The surface this binder covers is a patch of helices and loops on an NAD-dependent epimerase/dehydratase domain-containing protein from Dothideomycetes fungi. It mixes hydrophobic side chains with a proline-rich loop, several serines and some acidic residues. The binder is an 89-residue miniprotein.

The target: MAASDVLLLTGGTGFVGFATLKYALQKGYHVRAAVRSQAKADALHKNPVLASFADRLTTIVVPDILASNAYDEAVNGAKYIVHVASPIPQGDAMANAAVEGNTTDVEALLVKPAVQGTLNILKSAKEHLSVKRIVITSSMVTVPSFGVLAGSETTDKVYGPDDRADEISPPCPVEIVAYVQAKIAALNAGDKWAKENKPVFDVITIYPSVVGGRHDNATSVADLLATTNAAFLAVVRGQEAVETSRPHIMAVIDVDDAAEAHIESLREDVEGGQAFLLTNRGGDLAWNDAKAIVNKHFSEAVEDGRLPNNGVSEPKWWITTDGEKTEKTFGKLKSFEETIVGIVEQYLELLTKETK

The starting binder: MLFYNKNPELRKLLQIYGLFLELEKLKVKKEDGNEEKMKKIIEKIEKLMPGHKAVLENIKEDGEDYTALKIYDKKTGKEVIELKRPIKN

Computed backbone of the complex, before any changes:
Amino acid sequence: MAASDVLLLTGGTGFVGFATLKYALQKGYHVRAAVRSQAKADALHKNPVLASFADRLTTIVVPDILASNAYDEAVNGAKYIVHVASPIPQGDAMANAAVEGNTTDVEALLVKPAVQGTLNILKSAKEHLSVKRIVITSSMVTVPSFGVLAGSETTDKVYGPDDRADEISPPCPVEIVAYVQAKIAALNAGDKWAKENKPVFDVITIYPSVVGGRHDNATSVADLLATTNAAFLAVVRGQEAVETSRPHIMAVIDVDDAAEAHIESLREDVEGGQAFLLTNRGGDLAWNDAKAIVNKHFSEAVEDGRLPNNGVSEPKWWITTDGEKTEKTFGKLKSFEETIVGIVEQYLELLTKETK
Amino acid sequence: MLFYNKNPELRKLLQIYGLFLELEKLKVKKEDGNEEKMKKIIEKIEKLMPGHKAVLENIKEDGEDYTALKIYDKKTGKEVIELKRPIKN
Repeated sequence: MAASDVLLLTGGTGFVGFATLKYALQKGYHVRAAVRSQAKADALHKNPVLASFADRLTTIVVPDILASNAYDEAVNGAKYIVHVASPIPQGDAMANAAVEGNTTDVEALLVKPAVQGTLNILKSAKEHLSVKRIVITSSMVTVPSFGVLAGSETTDKVYGPDDRADEISPPCPVEIVAYVQAKIAALNAGDKWAKENKPVFDVITIYPSVVGGRHDNATSVADLLATTNAAFLAVVRGQEAVETSRPHIMAVIDVDDAAEAHIESLREDVEGGQAFLLTNRGGDLAWNDAKAIVNKHFSEAVEDGRLPNNGVSEPKWWITTDGEKTEKTFGKLKSFEETIVGIVEQYLELLTKETK
Repeated sequence: MLFYNKNPELRKLLQIYGLFLELEKLKVKKEDGNEEKMKKIIEKIEKLMPGHKAVLENIKEDGEDYTALKIYDKKTGKEVIELKRPIKN
């Protein structure tokens, strides 16, 4: 790949997005990072993790990603787009709305913005003949039926990247159902748009599972736990953490593998118009397996109480997936053990800083 | 979105909703054996909610038709859960 090719990256301040930004810069890309505010732009330019790449990092502020022309300026001159940004609220905002019994139109809050956000990047890219490929982050939640995802349905089916769940029409009774529908609807809308408009660029879609690993942009334990790393650390931190962070399904991917997959999808030998399902293929993995790993690698921290390592999660509940295409294309994925070791190392580093 | 931050019963509700979506699909298809499959799904819902009865019915509300899953406490007869989805024609 040419070192001077401009890559527009959206979502570069998030967990996956920052890892993707860092990897793209390491690979020699000139990255234009689209961010929601000048404060976020300034933070990226001042970030010591990115300091050695300063000459290849530019920023552009896109404050309203739902405006019809939101990305028109950002896309100008870009050869590649890696679209990680999502308008879907995460964390406390969604939890608070559900708890308060807020029945505001969940479709208007989650589904329509997800669809519009996807269509906006595609439409802006069509106006610029320089764009050759768009890589879009979706989610593994689009692949299985909701019953399988929720654990109420069992199946012998092996899921691959070409499987797609049916849309879940409104009303959605809770935020997580709306999140799942938002991802499916956005993916379907993008597919339909591409079929109808036949742009000169192609599209590759990335379906991450539960992402874990070192968060290079984290500066506190709270930063680390604000990501899906909380699921990986739950049994290690104890039963209270399990009770508040229980995942529905055991399907995991290292953040480094997710970042690499987004950027390596830009290779010329990777055909456009396909999807990659990013799941670790460890067979009978369970969240409880983290405890044996922690005992093996961090016995001192267990003995002195920094890691209670005594949480109990429910039995394994997972989707059988076909990861052959992903590994053939991007190489062997990090093991769950490697991912846990990296997360726990960072957790202990941050914990020590905060208690001094 | 894999977390239960504030409601430990949310996972059970999501499982019941997944079963409700399956019931809806079976009702639309009108294939032989679907009624027996739906009965087994109702039994699964009742296993998730011991001491309760689950009923699938069509209702009309504000001029719109819905498929509704209603769950009642057997002791009190009180409806404790209602999930509904519009019927498409």

Every structure and outcome here comes from computation, and no affinity has been measured. Each round mutates the parent, meaning the best design so far.

Round 1 pairs L2Y with Y17G. Binder L2, in the first helix, only grazes target R246, while Y17, in the second helix, packs against target F146, P173 and V177. The computed result is far weaker binding. No reliable pose emerges. Stripping a ring from a hydrophobic patch is the likelier cause, especially as glycine also destabilizes helices, but the two mutations are not separated.

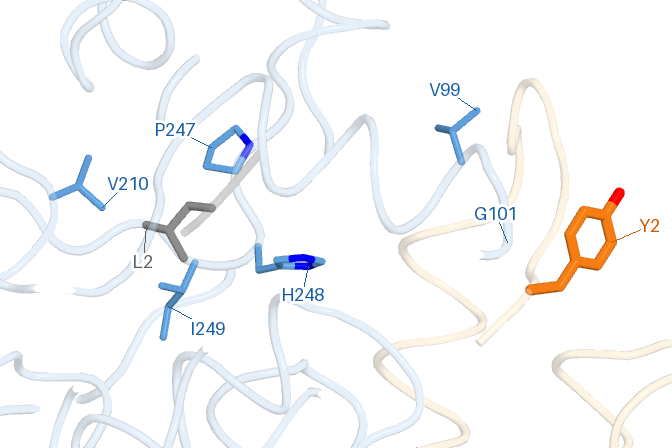
L2Y, with the variant laid onto the parent's pose near target P247, H248 and I249; the old side chain is gray, the new one orange and target residues blue. In every panel, a dashed line is a polar contact in that particular model; the text goes by what most predictions agree on, which may be fewer bonds.

Round 2 tries L14F, in the second helix, where leucine rests on target F146 and I176. In silico, affinity is on par with the parent's. The phenylalanine keeps both partners and adds target L149 and A150, but the pose shifts, and binder R11 and Q15 lose contacts with target W317 and S152, respectively. Gains and losses may cancel, and the parent stays.

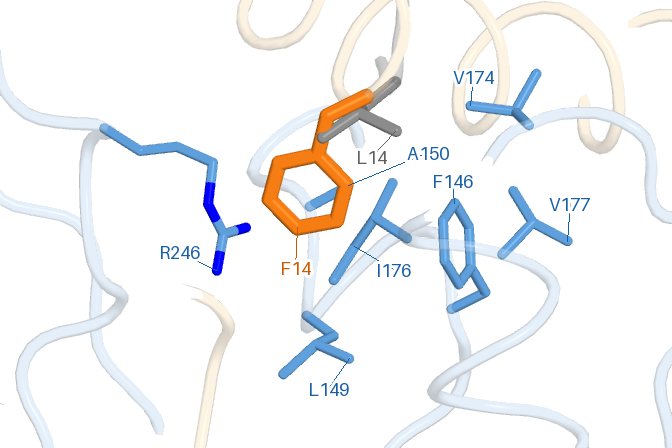
L14F with target F146, L149, A150 and I176.

Round 3 combines F3L and L13A. Binder F3, in the first helix, brushes target R246, and L13, in the second, brushes target V174. In simulations of the complex, the variant is predicted to bind less favorably than the parent. Its pose is uncertain, and such faint original contacts do little to explain the drop.

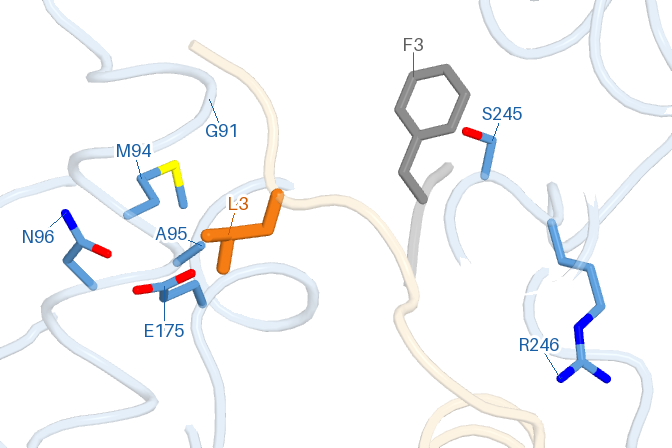
F3L, with the variant laid onto the parent's pose near target E175, S245 and R246.

Round 4 makes Y17E alone, replacing the ring that lies on target F146, P173 and V177. The model expects binding to fall sharply. It cannot place the binder with confidence. With both glutamate and glycine faring badly, this patch probably needs a large, mostly nonpolar side chain.

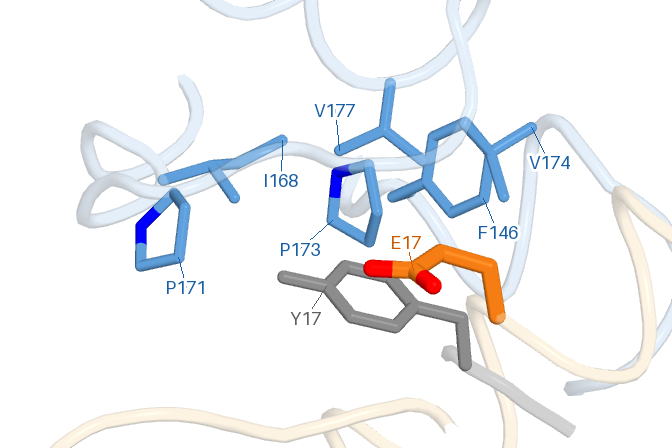
Y17E with target F146, I168, P173 and V177.

Round 5 tests L19Q, at a second-helix leucine that leans on target S152. Predicted affinity decreases. There is no dependable pose to inspect, and that single contact does not reveal why glutamine fits poorly.

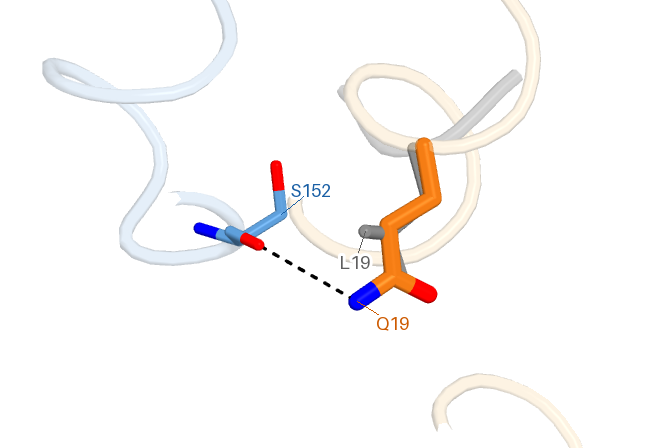
L19Q beside target S152.

Round 6 brings L2V and K88E. Binder L2 skims target R246, and K88, in the terminal loop, skims target S169. Computed binding is essentially unaltered. Neither new residue holds a steady contact, suggesting that both lie at the fringe of the interface. Neither is kept.

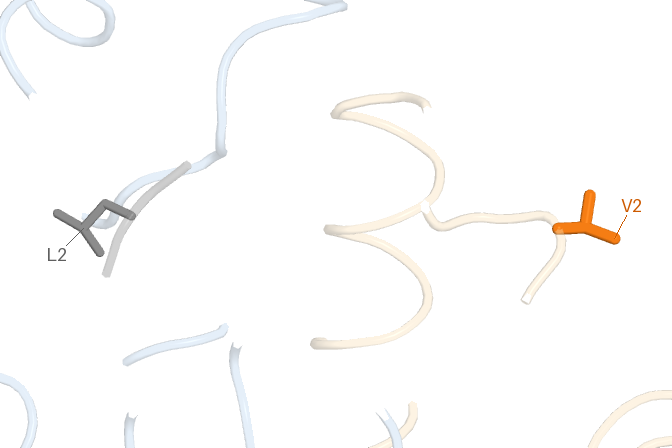
L2V, with the old binder laid onto the new pose and no target residue close enough to draw.

Round 7 joins L2Y to L21A. Binder L2 has only its faint contact with target R246, whereas L21, a helical turn beyond Y17, packs on target F146 and I168. In silico, affinity declines relative to the parent. The pose is again unresolved. Alanine is probably too short to cover that hydrophobic pair, though L2Y could share the blame.

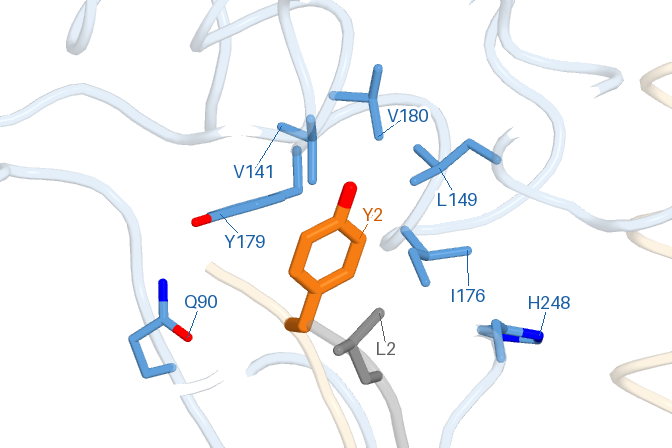
L2Y, with the variant laid onto the parent's pose near target L149, I176 and Y179.

Round 8 combines L19Q with K84Y. Binder L19 sits against target S152, and K84, on the third strand, just reaches target P171. The variant is modelled as binding less favorably than the parent. It has no trustworthy pose, and since L19Q alone was already unfavorable, we learn little about K84Y.

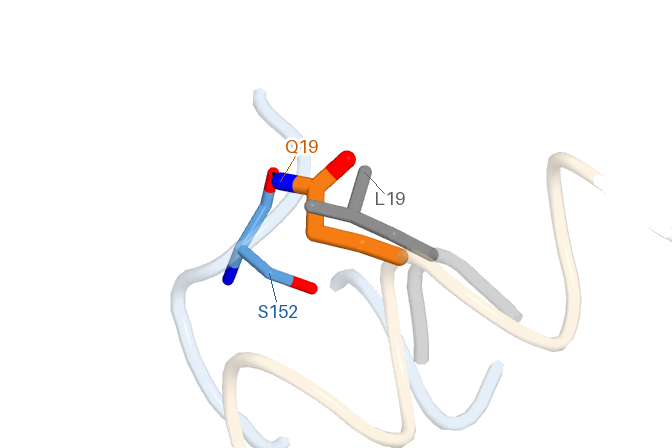
L19Q next to target S152.

Round 9 tries L2T and E22S. Binder L2 grazes target R246, while E22, in the second helix, sits close to the like-charged target E153. The model expects binding to hold. T2 has no steady partner, S22 hydrogen-bonds to E153, and the pose shifts. Trading repulsion for a hydrogen bond sounds attractive, but the pair brings no net gain and is dropped.

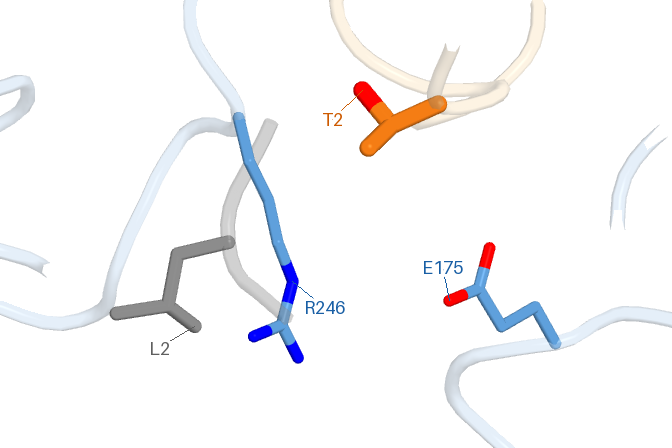
L2T, with the old binder laid onto the new pose near target E175 and R246.

Round 10 pairs F3K with L14I. Binder F3 lightly touches target R246, and L14 packs on target F146 and I176. Predicted affinity is about maintained. K3 makes no lasting contact, while I14 keeps both partners and adds target A150. The pose shifts, costing binder Q15 its hold on target S152 and binder K25 its salt bridge to target D166. Position 14 seems to accept several hydrophobic shapes without a clear benefit, and the parent is unchanged.

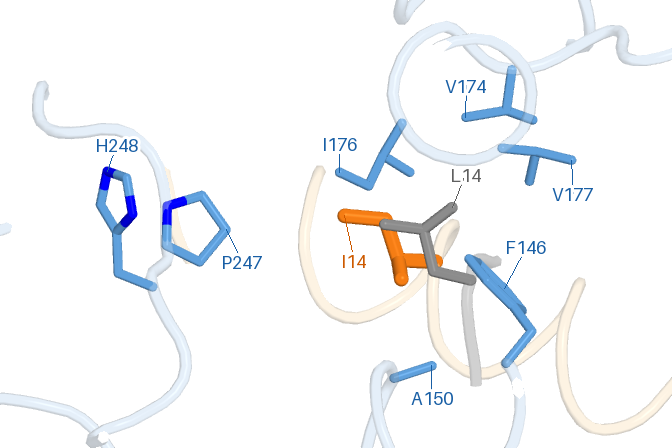
L14I with target F146, A150 and I176.

Round 11 makes K6R and L13F. Binder K6, in the first helix, has no steady target contact, and L13 only brushes target V174. The computed outcome is tighter binding. R6 just reaches target E243, while F13 packs on P173 and V174. The ring is the more plausible contributor, since it extends the hydrophobic contact beside Y17, but neither mutation is tested alone. Both enter the new parent.

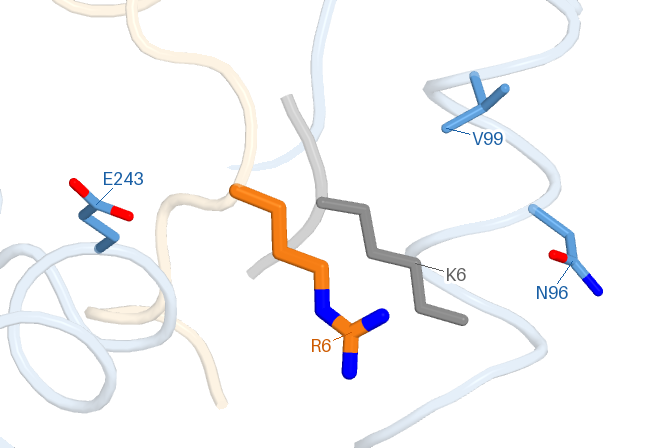
K6R with target N96, V99 and E243.

Round 12 combines R11E and L19S. Binder R11, in the second helix, packs on target E314 and W317 and forms a salt bridge with E314; L19 rests on target S152. In silico, affinity is level with the parent's. E11 finds new salt bridges with target R246 and K316 and packs on H248. S19 makes a backbone hydrogen bond to S152, binder K44 bonds to that serine's backbone, and binder E22 packs on target E153. With both charges nearby, position 11 can apparently find a partner either way, and polarity alone seems not to explain L19Q. Neither mutation is carried forward.

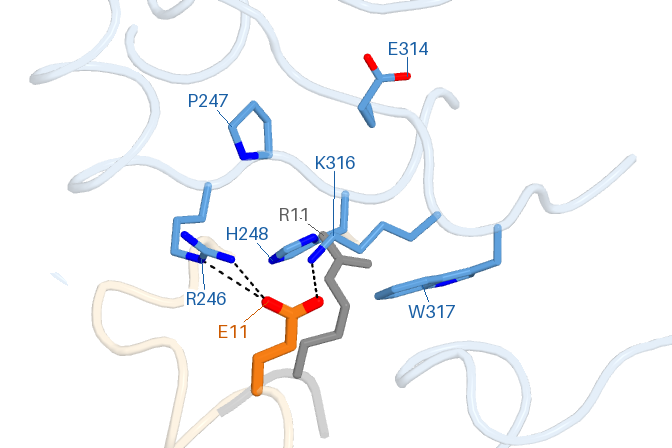
R11E with target R246, H248, E314, K316 and W317.

Round 13 tests R85Q, on the third strand, where arginine hydrogen-bonds to target S169, including its backbone. In simulations, the variant is predicted to bind more favorably than the parent. Glutamine keeps the backbone bond and packs on S169. As the pose shifts, binder Y17 gains packing on target F146 and I168, and binder L83 on target P173, while binder P86 leaves target P171. The shorter, neutral side chain may let the binder settle better on the hydrophobic patch. Q85 joins the parent.

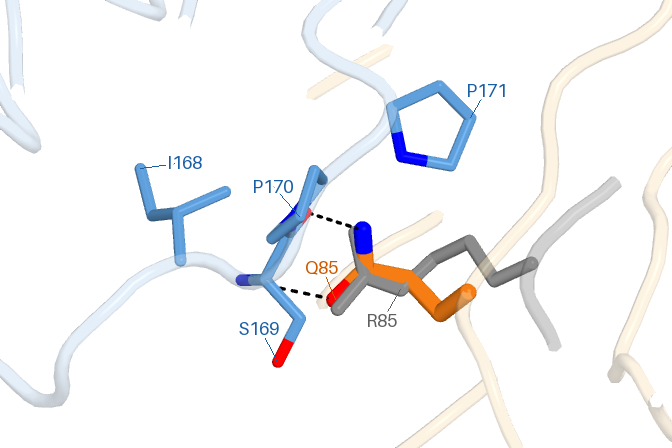
R85Q with target I168, S169, P170 and P171.

Round 14 pairs K25R with P86L. Binder K25, in the second helix, packs on target D166 and forms a salt bridge with it, and P86, on the third strand, now rests on target S169. The model expects binding to rise. R25 pairs with target E153 instead, perhaps offsetting the repulsion from binder E22. L86 packs on target P170 and makes a backbone-to-backbone hydrogen bond with it, using an amide hydrogen that proline lacks. Binder L10, E22 and Y66 gain packing on target P247, E153 and P171, respectively, while L83 loses P173 and Q85 loses its backbone bond to S169. Either mutation could drive the gain, and both are kept.

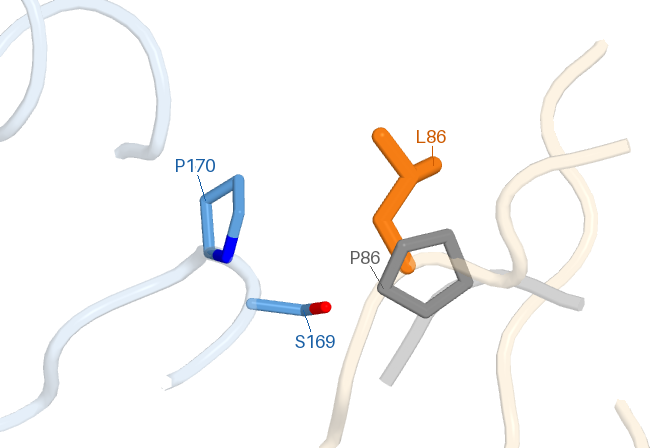
P86L with target S169 and P170.

The best design overall carries K6R, L13F, K25R, R85Q and P86L. It has a confidently modelled interface and is predicted to bind far better than the starting binder.

Its sequence: MLFYNRNPELRKFLQIYGLFLELERLKVKKEDGNEEKMKKIIEKIEKLMPGHKAVLENIKEDGEDYTALKIYDKKTGKEVIELKQLIKN

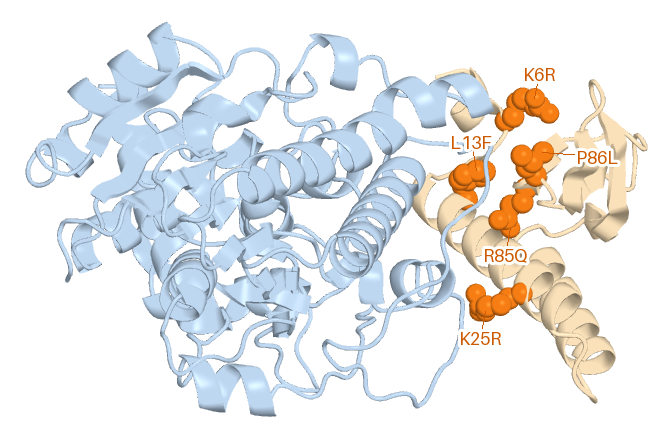
The final complex, with the target pale blue, the binder pale orange and side chains that differ from the start shown as orange spheres.

The predictions favor a binder that covers target F146, I168, P173, V174, I176 and V177 with large hydrophobic side chains from one helix. Y17 has the clearest support, flanked by F13, L21 and a leucine or similar residue at 14. Along the target's S169 to P171 loop, they favor glutamine over arginine at binder position 85 and, less certainly, leucine at 86 with its backbone free to hydrogen-bond. Charged partners suit the rim, with binder R25 facing target E153 and R11 facing E314, although glutamate at 11 is tolerated alongside S19.

The changes to avoid, on these predictions, are an acid or glycine at binder position 17, glutamine at 19 and possibly alanine at 13 or 21. New contacts also deserve caution when they come with the loss of existing ones elsewhere on the interface.